# Tuning a minibinder against a Tc1-like transposase

The target is a bacterial Tc1-like transposase DDE domain-containing protein.

Target sequence: MELWAMDEHRVGLKPMVRRLWVPWWETPIAKVQWRYEWVWVWGFVHPASGQTYWWLLPRVNIQLFNQVLADFAQHFSLGQNKHVILTVDQAGWHTGQDIVLPEGLHLEFLPPYSPELQPAERLWSILDEPIANRTFENIFELEQLLCNRCCVLLKQPELIRGLTHFHWWQDAKA

Starting binder: QPLLRNLSAAQFLAAVKELFRRRGYEEAWYFVREWLLANPDDPEYVREFLLYYQRINFALAEEAQQ

Here is the predicted structure of the unmutated complex.
């Protein structure tokens, strides 16, 4: 039984001014709407090996969490003969009653306000390294750089192991 | 963008698939992203749009390496 960690990391752009169109027969004033745009990076890590798994999404909620967990379980062939314990924080979309756990996947919750106990927190500084102190023209450009960075980190399990493998973090015997 | 709000999820997904086949990956990416922001509560189509979101990002990463 493998012990994994997972967390979500938000990377944002400056607010964008958005003009709302109205039909020509209404008041002809442009409506201005401020909108933040974000990339949510979902990072899974197996600290004992340095293996990672990534999703980049425009938001977080229970429905997307259920789909991401189902995808994770399918990708790693979880089921009766292969089990993962996934350690997460107590965010509302990790703890809601509508959460559907795939066979072989189990959640364990960190205490509140305990980022130092979360191996996935160690991923964010090296994920953000190529985008630190940069500006981007649009959200597409930002997400593409993050996607490329995730691909690079996938190929560096020894680096990830060194960053995330706390000596007390041990895979469980079934 | 306003015209796309009148399409069913199936029609919207078909448009995304056609853009993907034509290698219009950036356009397809924006279509899927806007759908996910607006319609994440439709479980029949959320999985399909998520899979295409990942396929588009993967295809774009492959093109960047060439």

Every structure here, and every verdict on whether binding rises, falls or holds steady, is computed rather than measured.

## Arg47 to Met and Ala61 to Gly

Both substitutions fall in the binder's fourth helix, where Arg47 rests against the target's Gln67 and Ala61 grazes its Asn148. Compared with the starting design, the pair is predicted to reduce affinity.

The mutant has no reliable bound model, so its contacts are unknown. Glycine may loosen the helix, and methionine gives up a polar tip, but either could be responsible. The starting design remains the incumbent, the best so far.

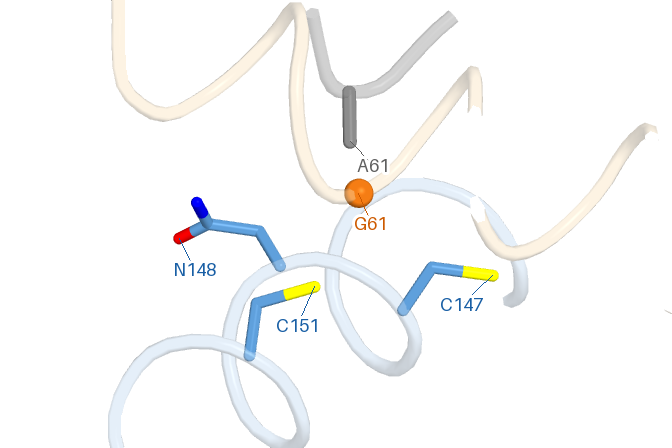
Ala61 to Gly near the target's Cys147, Asn148 and Cys151, with the old side chain gray, the new one orange and target residues blue. These views use one predicted model apiece and draw its polar contacts as dashes; a bond that most other predictions lack is treated as absent in the text.

## Glu26 to Gln

Glu26, in the binder's third helix, lies against the target's Phe140. Carrying Gln here, the binder is expected to attach about as firmly as before.

Glutamine keeps the same contact, which suggests that the negative charge contributes little. The incumbent stays.

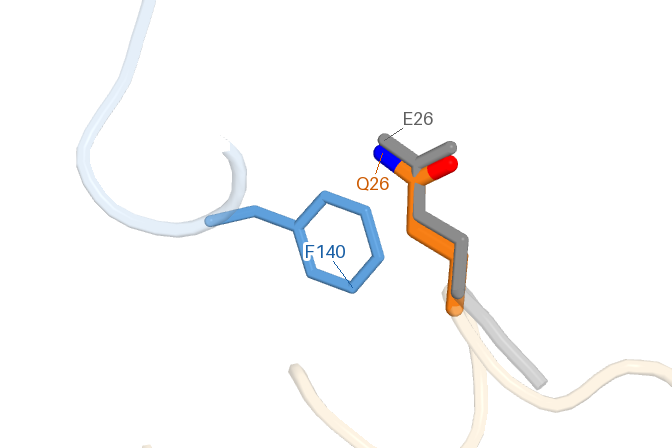
Glu26 to Gln beside the target's Phe140.

## Leu50 to Met

The binder's Leu50 reaches from the fourth helix to Trp55 and Leu57 on a target strand and Leu64 and Gln67 on a target helix. The Met50 mutant is predicted to perform far better than the incumbent, and takes its place.

Methionine touches the same residues, while the binder's Asp41 gains a hydrogen bond to the target's Asn61. A flexible, unbranched side chain may fit this largely hydrophobic patch more comfortably, though the contacts alone don't explain so large a gain.

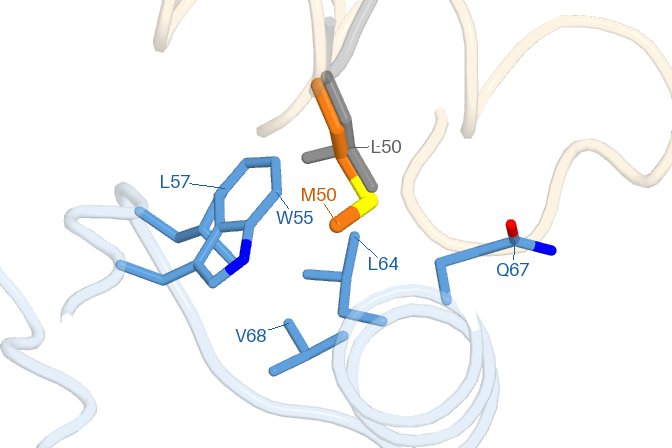
Leu50 to Met among the target's Trp55, Leu57, Leu64, Gln67 and Val68.

## Leu36 to Arg and Asp41 to Asn

Leu36, in the binder's third helix, leans on the target's Pro58, and Asp41 in the following loop makes that hydrogen bond to Asn61. This mutant is likely to bind far less avidly than the incumbent, and is dropped.

No dependable binding arrangement emerges. Placing a charge against proline's nonpolar ring is a plausible cost, but it can't be separated from the change at position 41.

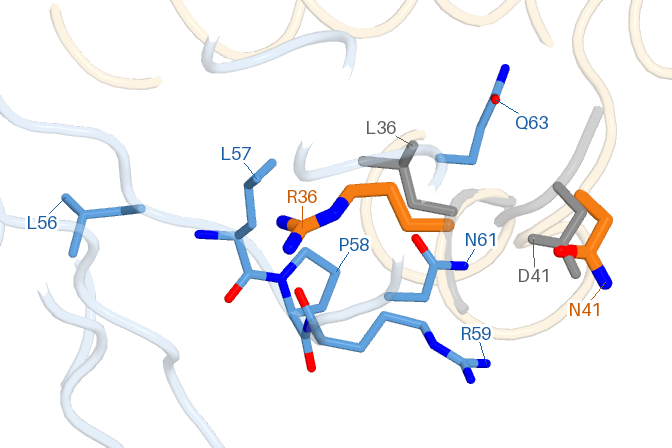
Leu36 to Arg and Asp41 to Asn, overlaid on the incumbent's pose near the target's Pro58, Arg59 and Asn61.

## Gln54 to Arg and Ala61 to Val

On the binder's fourth helix, Gln54 touches the target's Trp55, while Ala61 only skims its Asn148. With both substitutions, the target is predicted to be held more tightly, and this mutant becomes the incumbent.

Arg54 stays against Trp55 and adds a salt bridge to the target's Asp71 and a hydrogen bond to the target's Tyr53. Val61 meets the target's Cys147. Either substitution could supply the gain, which comes even though the binder's Asp41 and Val46 lose touch with the target's Asn61 and Gln63.

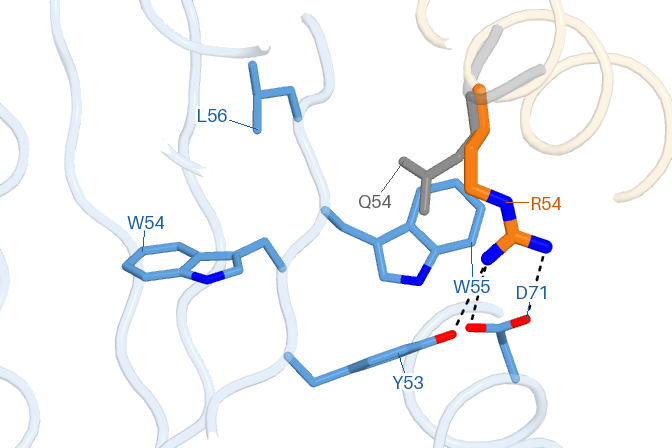
Gln54 to Arg with the target's Tyr53, Trp55 and Asp71.

## Leu60 to Trp

Leu60, on the binder's fourth helix, sits against the target's Phe140 and Gln144. The Trp60 mutant's computed binding falls far short of the incumbent's, so leucine stays.

Tryptophan keeps both partners, and contacts even appear elsewhere, including the binder's Phe58 with the target's Cys147. None of this explains the loss, though the large ring may fit awkwardly against the target helix.

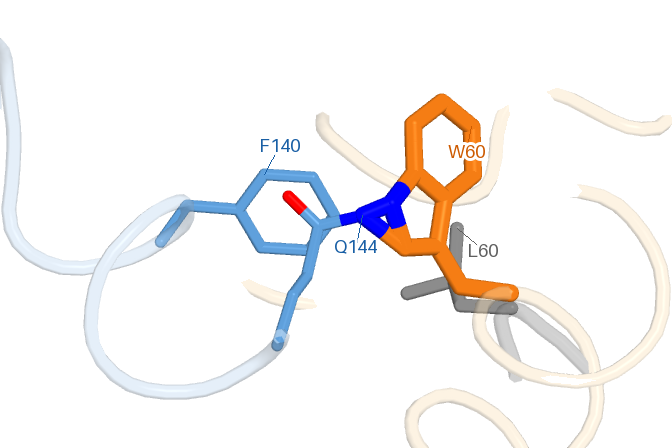
Leu60 to Trp beside the target's Phe140 and Gln144.

## Asn39 to Arg

Asn39 lies in the loop between the binder's third and fourth helices and has no lasting contact with the target. Arg here is predicted to roughly preserve affinity, and is not carried forward.

Arginine finds no stable partner either, which probably explains the tolerance. A new contact between the binder's Tyr30 and the target's Trp21 brings no evident benefit.

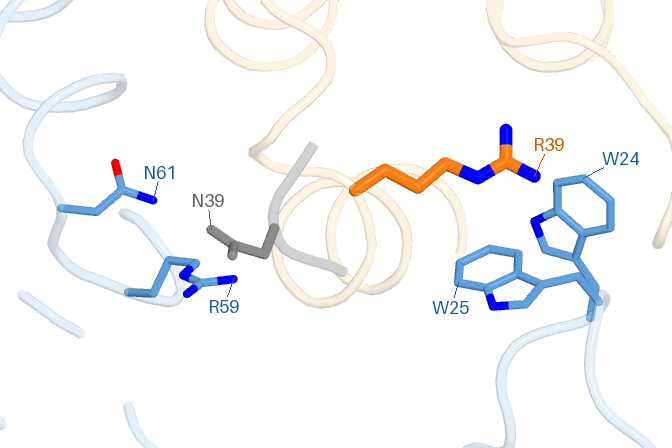
Asn39 to Arg, shown with the target's Trp24, Trp25, Arg59 and Asn61.

## Arg47 to Gln

In the incumbent, Arg47 hydrogen bonds to the target's Gln67 and Gln74. Carrying Gln instead, the binder is expected to attach with much the same firmness.

The shorter side chain keeps the bond to Gln67 but not to Gln74, while the binder's Val46 regains the target's Gln63. Neither the charge nor the longer reach seems essential. The incumbent keeps Arg47.

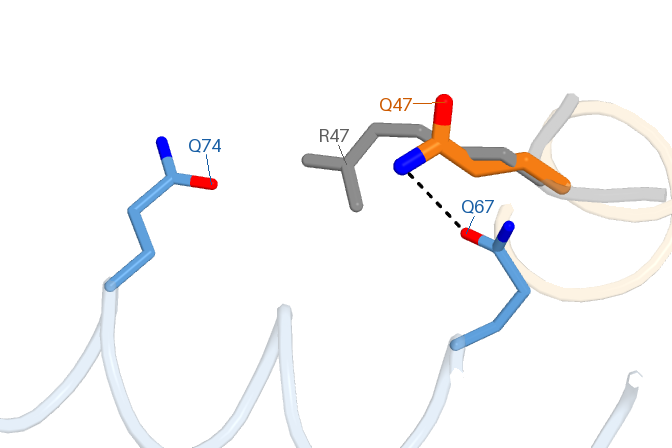
Arg47 to Gln with the target's Gln67 and Gln74.

## Glu26 to Lys

This substitution reverses the charge where the binder's Glu26 meets the target's Phe140. In the predictions, the mutant performs on par with the incumbent, which stays.

Lysine also lies against the ring. Since Glu, Gln and Lys all serve, the contact probably depends on the carbon stem of the side chain more than its tip.

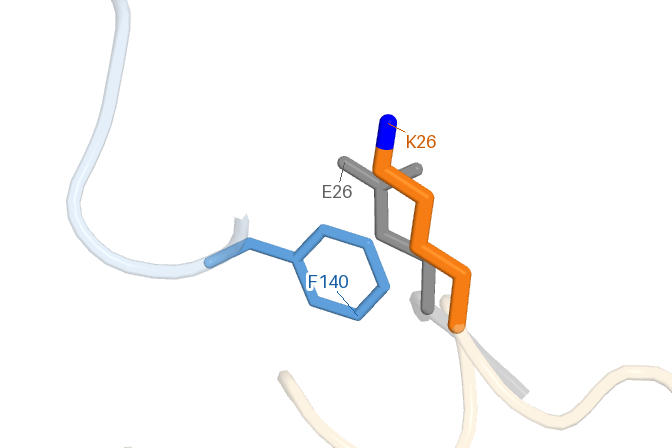
Glu26 to Lys next to the target's Phe140.

## Val46 to Leu and Arg54 to Lys

In the binder's fourth helix, Val46 brushes the target's Leu64 and Gln67, and Arg54 engages the target's Tyr53, Trp55 and Asp71. The mutant is predicted to bind about as well as the incumbent, and is set aside.

Lys54 reproduces arginine's interactions, salt bridge included, suggesting that either long, positive side chain will do. Leu46 makes fuller contact with the target's Gln63, Leu64 and Gln67, perhaps offset by the binder's Arg47 losing its hydrogen bond to Gln67.

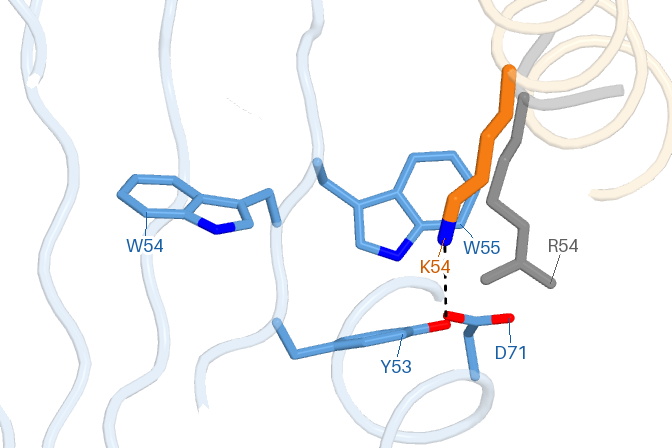
Arg54 to Lys with the target's Tyr53, Trp55 and Asp71.

## Glu26 to Asp and Leu36 to Ile

These third-helix binder residues touch the target's Phe140 and Pro58, respectively. Should both substitutions be adopted, the target is expected to be held about equally tightly.

Asp26 still reaches Phe140, and Ile36 keeps Pro58 while adding the target's Leu64. Position 36 appears to accept another hydrophobic side chain of similar size. The incumbent is unchanged.

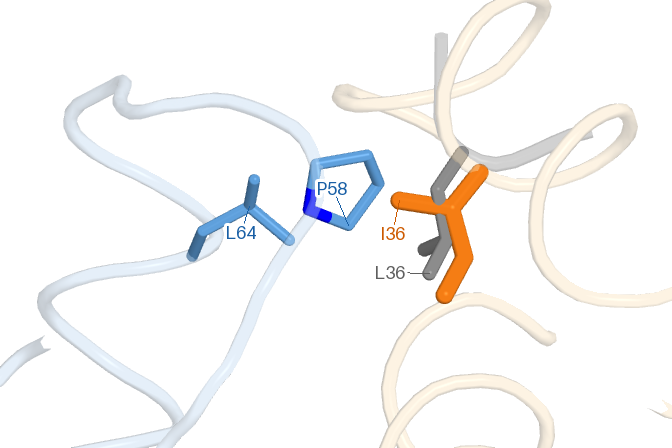
Leu36 to Ile near the target's Pro58 and Leu64.

## Ala38 to Tyr and Met50 to Phe

Ala38, at the end of the binder's third helix, has no regular target partner, whereas Met50 now nestles among the target's Trp55, Leu64, Gln67 and Val68. The mutant's modelled binding trails the incumbent's by a wide margin, and neither substitution is kept.

The binder shifts on the target. Phe50 loses Leu64 and picks up the target's Leu57 and Asp71, while Tyr38 just grazes its Arg59. A rigid ring may be unable to settle where methionine does, although the tyrosine could share the blame.

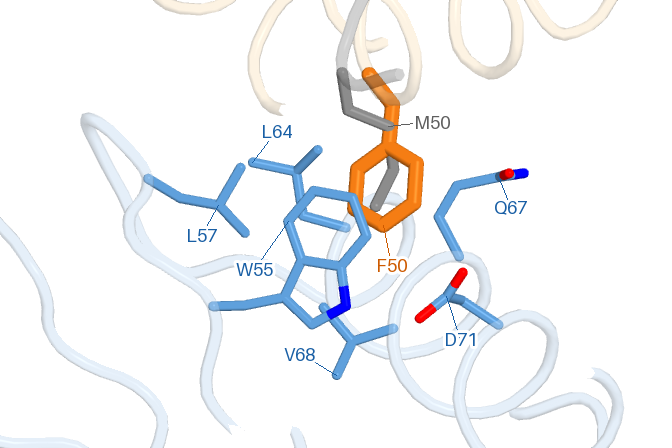
Met50 to Phe among the target's Trp55, Leu57, Leu64, Gln67, Val68 and Asp71.

## Trp29 to Asn and Leu37 to Tyr

In the binder's third helix, Trp29 covers the target's Ile139, Phe140 and Glu143. Leu37 touches the target's Pro58 and bonds through its own backbone to the target's Arg59. Together the substitutions are predicted to reduce affinity sharply, and both are discarded.

Asn29 keeps Phe140 and hydrogen bonds to Glu143, but loses Ile139. Tyr37 retains the backbone bond while trading Pro58 for Arg59. Each gives up a hydrophobic contact, so both may contribute.

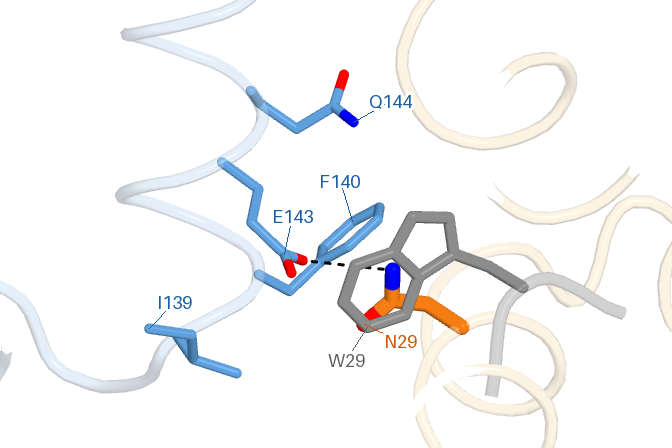
Trp29 to Asn beside the target's Ile139, Phe140 and Glu143.

## Asn39 to Lys and Gln65 to Tyr

The binder's loop residue Asn39 has no settled partner, and Gln65, near the end of the fourth helix, scarcely reaches the target's Asn148. Carrying both substitutions, the binder is predicted to attach about as firmly as the incumbent, which stays.

Lys39 remains unengaged, and Tyr65 rests more fully on Asn148. Extra contact at this edge of the interface seems to count for little.

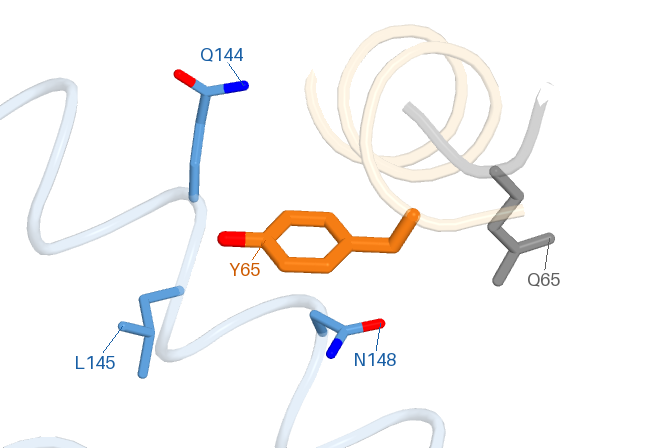
Gln65 to Tyr near the target's Gln144, Leu145 and Asn148.

## Trp29 to Tyr and Asn39 to Arg

Here a smaller aromatic replaces the binder's Trp29 over the target's Ile139, Phe140 and Glu143, and the unengaged Asn39 again becomes Arg. The mutant is computed to perform worse than the incumbent, and is not kept.

Tyr29 retains Phe140 and Glu143, even hydrogen bonding to the latter, but loses Ile139. Because Arg39 alone is about neutral, position 29 is the likely cause. Tryptophan's broad ring seems worth more than an added hydrogen bond.

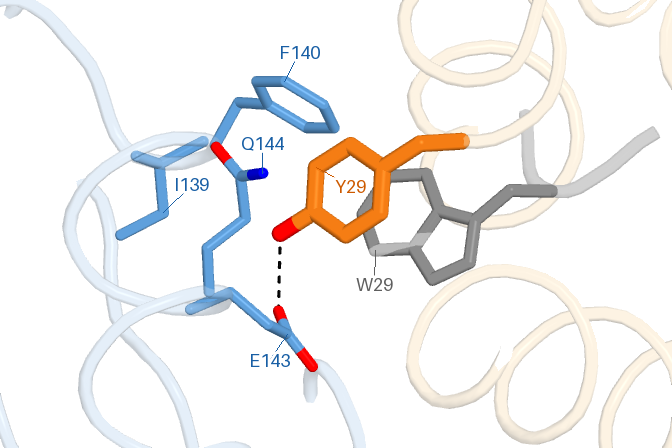
Trp29 to Tyr beside the target's Ile139, Phe140 and Glu143.

## Trp29 to Asn and Tyr53 to Arg

The binder's Tyr53, on the fourth helix, lies along the target's Leu56, Leu57 and Pro58 and hydrogen bonds to its Glu143, part of the patch under the binder's Trp29. This mutant is expected to bind far less avidly than the incumbent, which stands.

Arg53 forms a salt bridge with Glu143 and bonds to Leu56's backbone. However, Asn29 again misses the target's Ile139, the binder's Asn57 loses its bond to Glu143, and the binder's Arg33 comes close to the target's like-charged Arg35. New polar bonds apparently can't replace the aromatic rings, though Arg53's share of the loss is unknown.

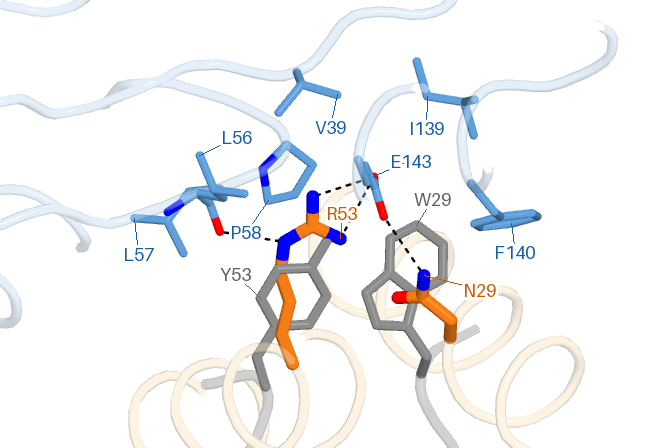
Tyr53 to Arg and Trp29 to Asn with the target's Leu56, Leu57, Pro58, Ile139, Phe140 and Glu143.

## Leu36 to Lys

This time the binder's Leu36, against the target's Pro58, changes alone. With Lys in its place, the target is predicted to be held far more weakly, so leucine stays.

Lysine makes only glancing contact with the target's Pro58 and Arg59. The binder's Leu37 loses its backbone bond to Arg59, and its Arg47 lets go of the target's Gln67. A positive charge probably suits neither the nonpolar proline nor the neighboring arginine, a reading that also fits the Arg36 and Ile36 mutants.

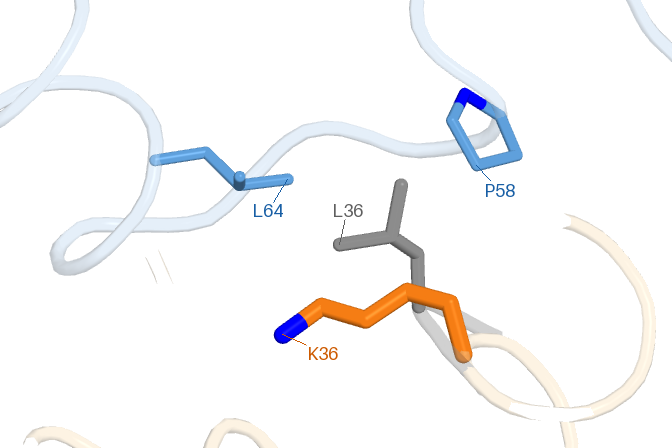
Leu36 to Lys near the target's Pro58 and Leu64.

## Leu50 to Met, Gln54 to Arg and Ala61 to Val together

The best design overall carries these three substitutions. It is predicted to bind far better than the start, and its interface is modelled with confidence.

Final binder: QPLLRNLSAAQFLAAVKELFRRRGYEEAWYFVREWLLANPDDPEYVREFMLYYRRINFALVEEAQQ

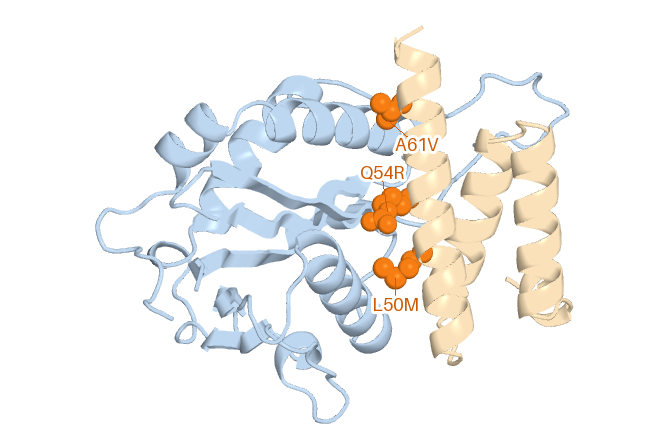
The final complex, with the target pale blue, the binder pale orange and side chains that differ from the start as orange spheres.

## What this target wants from a binder

The predictions favor a closely fitted hydrophobic center on the binder's third and fourth helices. That means flexible Met50 against the target's Trp55, Leu64 and Val68, Leu or Ile at 36 against its Pro58, broad Trp29 over its Ile139 and Phe140, and modestly sized Leu60 beside Phe140. The binder's Leu37 and Tyr53 also look worth keeping, though neither is changed in isolation.

Around that center, they favor Arg or Lys at binder position 54, facing the target's Asp71, together with Val61 against its Cys147. Binder positions 26 and 39 are permissive, and 47 accepts Arg or Gln.

They disfavor a positive charge at 36, a smaller residue at 29, tryptophan at 60 and probably a rigid ring at 50. Added polar bonds do not appear to make up for lost hydrophobic fit on this surface.